How does a small protein hold on to an exposed β-strand whose side chains are a mixture of the greasy and the positively charged? It has backbone groups to pair with, hydrocarbon to cover, and charges that need either water or a partner. That is the problem posed by our site on siroheme decarboxylase from Thermodesulfobium.

Here is the target, which may be one domain of the protein: MSNEKKIKLTEVEEALLEKIQHNFPIVEKPFDELGAQLGISPEMTIELLKKLKSEGIIRLIGGVFDPRKLGFKGTLIGLKVDKNHIDRIVEKINECHGVSHNYLRDHEYNLWFTLIMPSKEEINAFIEELRKEDGVISLIELPAKRIFKIDVRFKIKD

And here is the starting minibinder, 73 residues long: SPYLRFVDLDINNPQFAVVESGDEILAIEVIRDEDGNLIVMIYEVDDDDDDFDFDFEFEVDDDGDTLEVEISQ

Backbone model:
Amino acid sequence: MSNEKKIKLTEVEEALLEKIQHNFPIVEKPFDELGAQLGISPEMTIELLKKLKSEGIIRLIGGVFDPRKLGFKGTLIGLKVDKNHIDRIVEKINECHGVSHNYLRDHEYNLWFTLIMPSKEEINAFIEELRKEDGVISLIELPAKRIFKIDVRFKIKD
Amino acid sequence: SPYLRFVDLDINNPQFAVVESGDEILAIEVIRDEDGNLIVMIYEVDDDDDDFDFDFEFEVDDDGDTLEVEISQ
Repeated sequence: MSNEKKIKLTEVEEALLEKIQHNFPIVEKPFDELGAQLGISPEMTIELLKKLKSEGIIRLIGGVFDPRKLGFKGTLIGLKVDKNHIDRIVEKINECHGVSHNYLRDHEYNLWFTLIMPSKEEINAFIEELRKEDGVISLIELPAKRIFKIDVRFKIKD
Repeated sequence: SPYLRFVDLDINNPQFAVVESGDEILAIEVIRDEDGNLIVMIYEVDDDDDDFDFDFEFEVDDDGDTLEVEISQ
């Protein structure tokens, strides 16, 4: 657990990270372009990005590309958690690299978080494990039902 | 009105708002995509009964920092 072996990346993974930090291609097929630059297929490029995301090495791909373009699945989870267990449940949730910031609310469902994972099966498995946790009274899943795109460069009235 | 709500979201910080409207629970998240557009996601409980349809109106404030959401039925 000491300082020198916290994260071990392959040479290709390191090269991929450097390219997406500095020179992410702004083209129609960015994964084809990244793969070509790295000498790997677009499919392998996507697999490596999914791996890096799932391992928590890439926490936010915002501003460069939407994680859903990599095939990740996302949902919103609301929990009703017993007051005596909130801190422990928050700690458990934060152990999962697919969890974004959780959000406490003054509401019956008092703990909320977004869960983004490589597959629906992994989401479902995490949900079922969480339902069994002591202190979790109820869990709801809220899929995204409507998505709006707003072009902020042009204000639209009416 | 029981179904007229106003919610402000800070565009510069990832966040979402949870809103109750009647019998429904909604969550609204705003993110910015790679082209600079706002993507607003409406999360709702998956329910076969759609008697409670909501309309949404969006406005970005003059500074470009806040998404104002009006929720009505």

All the structures and binding effects are computed, not measured, and they may be mistaken.

In the starting model, the binder's fourth strand, from L38 to E44, pairs its backbone with the target segment from P143 to I150. On one side, the binder's second and third strands face the target's L76, Y103, R105 and W112. On the other, its fifth strand lies against the target's F148 and I150. We compare each new design with the best so far, which we call the working design.

We begin with Y43E, in the fourth strand, and the modelled interaction gets weaker. The tyrosine rests against the target's L76, L142 and A144, all nonpolar. With glutamate, the binder can no longer be placed reliably. The likely trouble is that we have taken a broad ring off a greasy patch and offered it a charge. We keep the tyrosine.

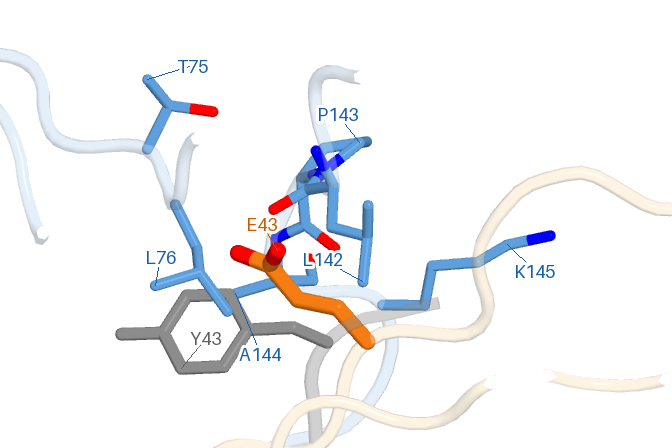
Y43E laid onto the earlier pose, with the old side chain gray, the new one orange, and target residues including L76, L142 and A144 blue. Each close-up shows one of several predicted models, with close polar atoms joined by dashes; the text follows the consensus of the predictions, so the two can differ.

On the second strand, F16L is predicted to boost binding. Phenylalanine touches the target's L76 and Y103; leucine keeps both and adds W112. Nearby, binder E29 gains a hydrogen bond to Y103 and binder I31 meets target H101, although the binder's E20 and E44 lose their links to target H107 and R146. Perhaps the smaller side chain lets this part of the sheet settle more comfortably. This becomes the working design.

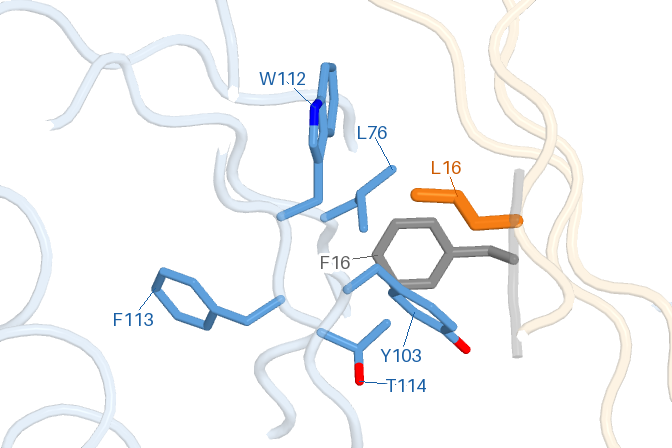
F16L beside target L76, Y103 and W112.

F58V, in the fifth strand, leaves predicted binding about where it was. Phenylalanine spans the target's F148 and I150, whereas valine reaches only I150. Binder V60 now touches I150 too, which may make up the difference. F58 stays.

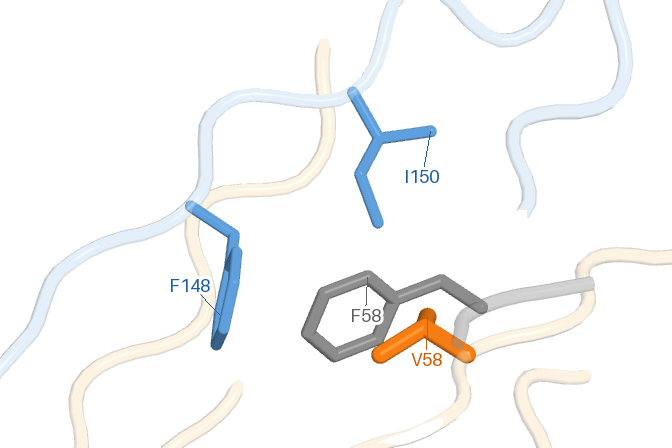
F58V with target F148 and I150.

Back on the second strand we try L16W, and the modelled interface deteriorates sharply. Leucine fits among the target's L76, Y103 and W112, but tryptophan gives no dependable arrangement to inspect. Since leucine also outperforms phenylalanine, a reasonable inference is that space here is limited and an indole is too much. We stay with leucine.

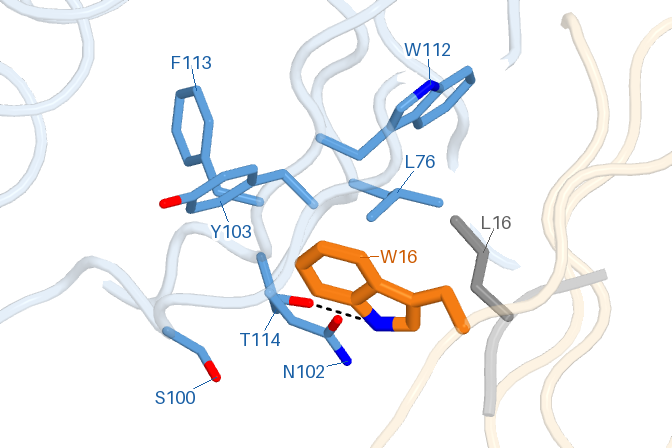
L16W among target L76, Y103, W112 and T114.

The loop mutation E34F is expected to help. In the working design, the glutamate only grazes the target's G62. Phenylalanine lies against target Q21 and V64, and binder N37 picks up a contact with target D151. The ring seems to find surface that a carboxylate, which prefers to stay in water, makes little use of. We carry F34 forward along with L16.

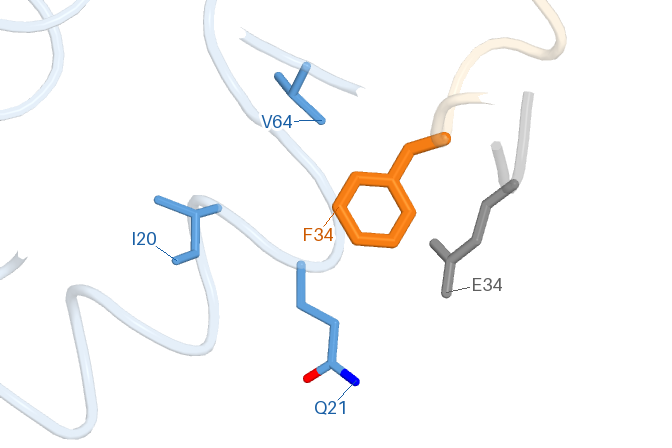
E34F near target I20, Q21 and V64.

With E44S, at the end of the fourth strand, the modelled interaction gets stronger. Locally, little changes: either residue pairs its backbone with target P143 and leans on K145. Elsewhere, binder V40 meets target F148, and the salt bridge to K145 passes from binder D46 to D49. Binder F34 loses target V64, and binder F54 loses a hydrogen bond to target R146. A small serine may let the adjoining loop rearrange, but these mixed changes offer no clear explanation. S44 joins the working design.

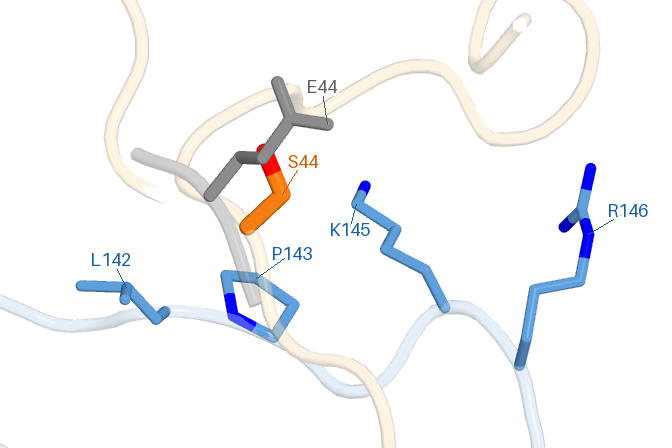
E44S alongside target P143, K145 and R146.

At the other end of that strand, N37M makes no appreciable difference to the prediction. Methionine keeps asparagine's contacts with the target's K149 and D151 and adds I150, while binder V60 reaches target V152. So touching more of the target does not necessarily make a better design. We retain N37.

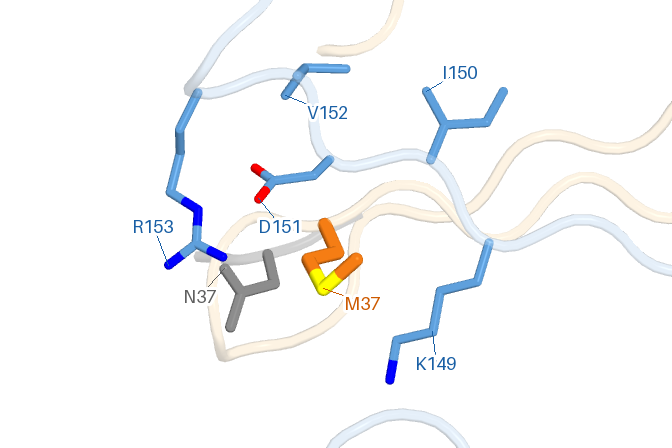
N37M beside target K149, I150 and D151.

Now to the third strand and E29A, which makes the binder far less likely to bind, by the model. The glutamate both lies against the target's Y103 and hydrogen-bonds to it. Alanine has neither the reach nor an acceptor in its side chain, and the binder's position becomes uncertain. This suggests that the polar contact helps to locate the sheet. E29 remains.

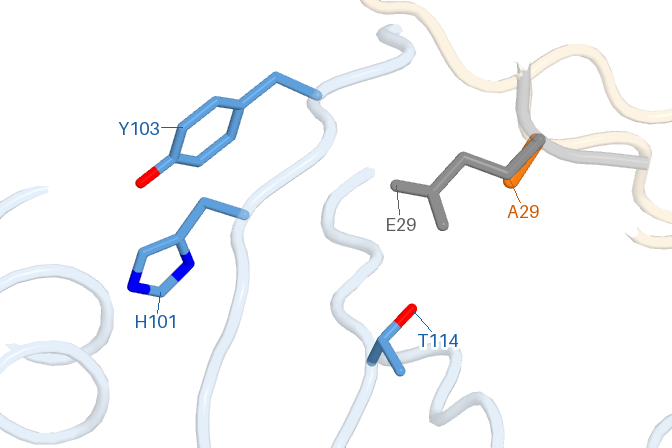
E29A facing target H101, Y103 and T114.

D49E, in the acidic loop after the fourth strand, is expected neither to help nor to hurt. Aspartate forms a salt bridge with the target's K145; glutamate, one methylene longer, pairs with R146 instead. Exchanging one positive partner for its neighbour looks like an even trade, and the working design keeps D49.

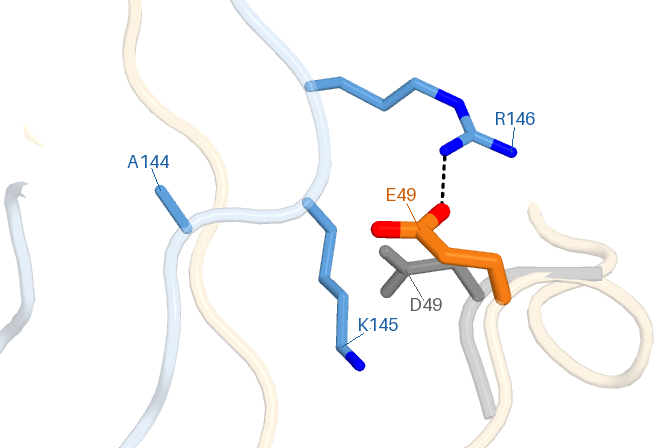
D49E with target K145 and R146, the old binder laid onto the new pose.

What about F58Y? The modelled interaction holds steady. Both rings cover the target's F148 and I150. Binder P14 gains a contact with target Y103, and binder N37 and V60 engage target V152, but the binder gives up its D49 salt bridge and the contact between its F56 and target F148. The gains and losses may simply cancel, and we leave the phenylalanine in place.

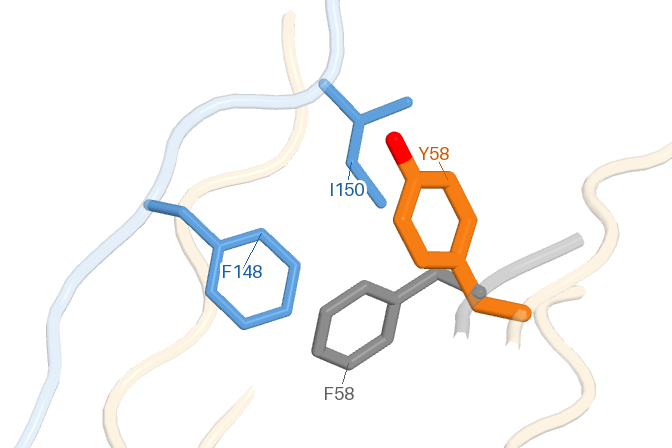
F58Y against target F148 and I150, the old binder laid onto the new pose.

The next design combines L16N with F58L, and it is predicted to diminish binding greatly. Binder L58 still touches the target's F148 and I150. Binder N16 keeps target Y103 and makes a backbone hydrogen bond to R105, but loses L76 and W112. The binder's E29 and I31 also come away from target Y103 and H101. A polar amide in a hydrophobic cluster is the more plausible culprit, given that position 58 tolerates other changes, but neither mutation is tested alone. We adopt neither.

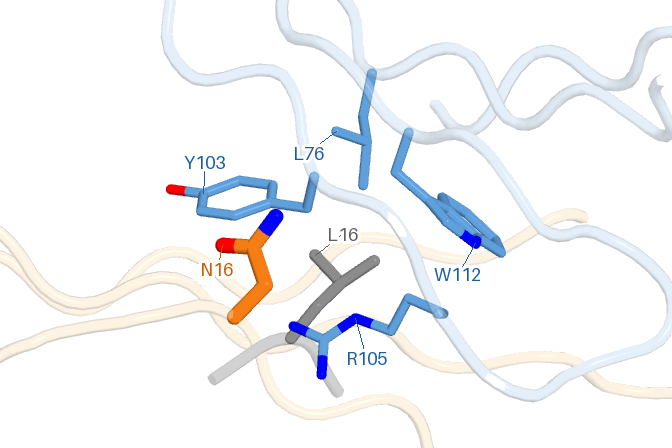
L16N among target L76, Y103, R105 and W112.

With E29Y, the modelled interaction gets much weaker. Glutamate's hydrogen bond to target Y103 might in principle give way to ring stacking, yet no trustworthy complex emerges. Tyrosine is bulkier and uncharged, and probably cannot put its hydroxyl where the carboxylate sits. The working design is unchanged.

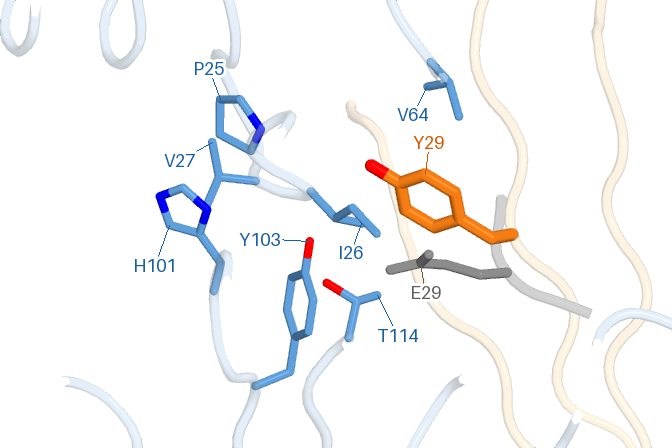
E29Y with surrounding target residues, including V64, H101 and Y103.

At the same position, E29N is expected to hurt a great deal. Asparagine can form hydrogen bonds, but it is neutral and shorter than the glutamate that reaches target Y103, and the model again fails to settle on a placement. Taken with alanine and tyrosine, this points to a need for glutamate's length, its charge, or both. We keep E29.

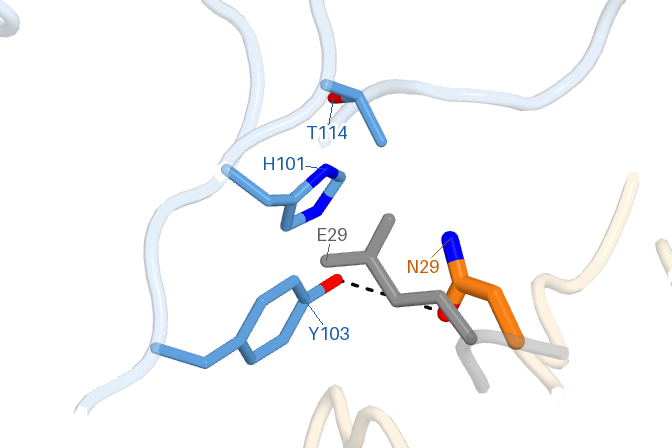
E29N opposite target H101, Y103 and T114.

S44D puts an acid back at the end of the fourth strand, with essentially no change in predicted binding. The backbone bond to target P143 and the contact with K145 persist, and binder D47 now engages those same residues. Since aspartate does about as well as serine, the earlier gain over glutamate may have more to do with shortening the side chain than with removing its charge. Serine stays.

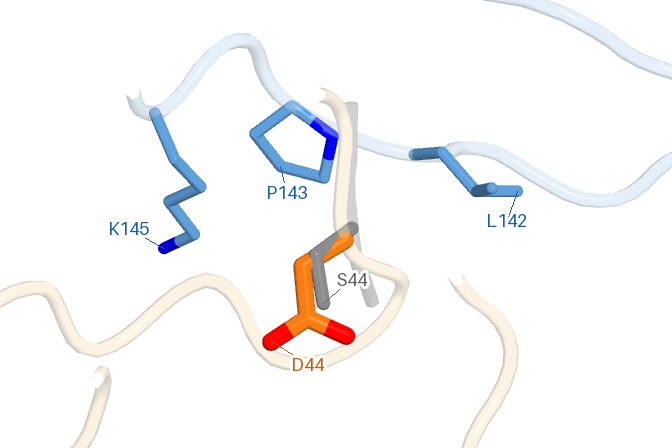
S44D next to target L142, P143 and K145.

After D35S, in the loop beside F34, the design is about as likely to bind as before, by the model. Aspartate hydrogen-bonds to the target's H22, while serine makes no lasting contact. That bond appears dispensable, perhaps because water can satisfy the same groups. We do not carry the mutation forward.

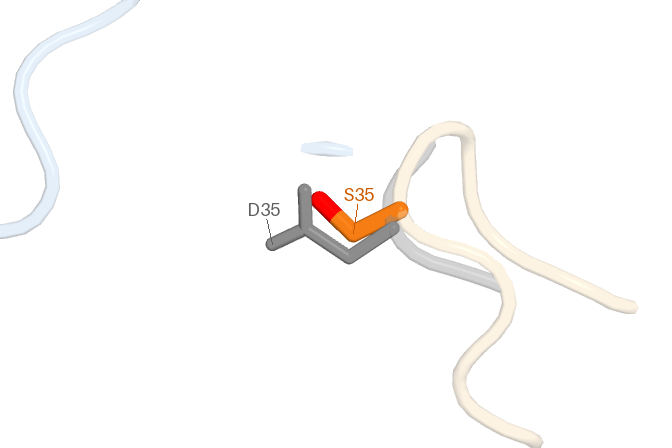
D35S, the old binder laid onto the new pose, with no target residue near enough to draw.

On the second strand, V18K is predicted to diminish binding severely. Valine sits against the target's R105 and W112, and lysine holds on to neither. We lose a compact, branched residue that suits a β-strand, and we bring a positive charge toward an arginine. Either could contribute, and we keep the valine.

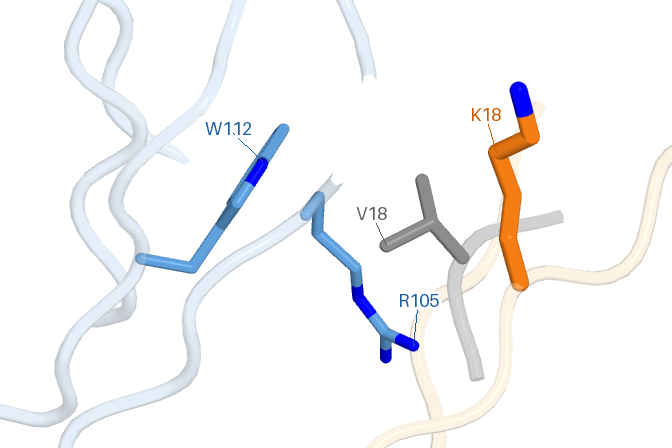
V18K with target R105 and W112.

Now we pair M41E, in the fourth strand, with D46Q, in the following loop, and the modelled interface improves. Methionine touches the target's I147, whereas glutamate forms a salt bridge with target R68. Binder position 46 keeps its backbone hydrogen bond to target K145, and binder P14 comes against target Y103. The new charge pair is an attractive explanation, but removing an acid from a crowded acidic loop could also matter, and we cannot divide the credit. Both mutations are kept.

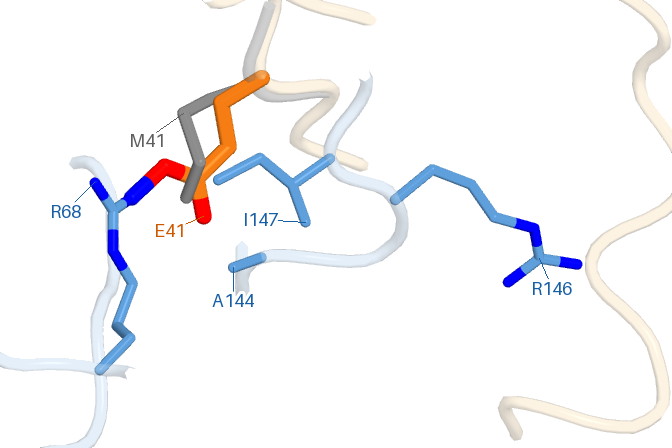
M41E near target R68 and I147, the old binder laid onto the new pose.

That gives us the best design of the series, carrying F16L, E34F, M41E, E44S and D46Q. By the model, it is far more likely to bind than our starting point, and its interface is predicted with confidence.

Here is its sequence: SPYLRFVDLDINNPQLAVVESGDEILAIEVIRDFDGNLIVEIYSVQDDDDDFDFDFEFEVDDDGDTLEVEISQ

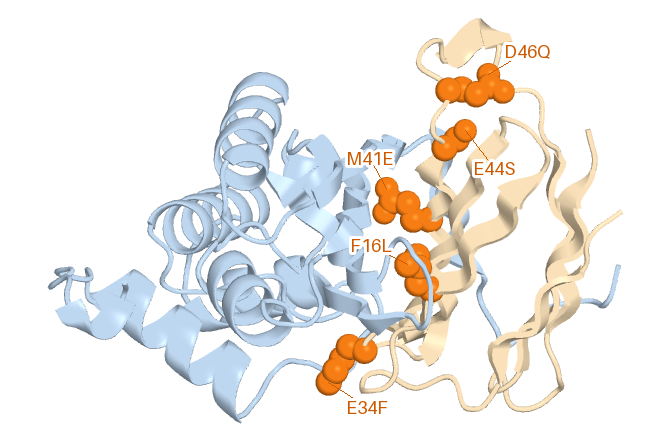
The whole final complex, with the target pale blue, the binder pale orange, and side chains that differ from the start as orange spheres.

So what does this target want from a binder? The predictions favor a strand, here binder residues 38 to 44, that pairs its backbone with target P143 to I150, supported by well-fitted hydrophobic side chains. They favor an aromatic Y43 over the target's L76 and L142, a medium-sized L16 among L76, Y103 and W112, and a compact V18 against R105 and W112. In the loop, they prefer phenylalanine to glutamate at binder position 34, near target V64.

Among the polar positions, they strongly favor glutamate at binder position 29, bonded to target Y103, and they prefer a short residue at 44. They also favor E41, facing target R68, together with Q46. Binder positions 35, 37, 49 and 58 tolerate the single changes tried, with no clear gain. What the predictions tell us to avoid is an acid at 43, a lysine at 18, an oversized or probably a polar side chain at 16, and giving up the glutamate at 29.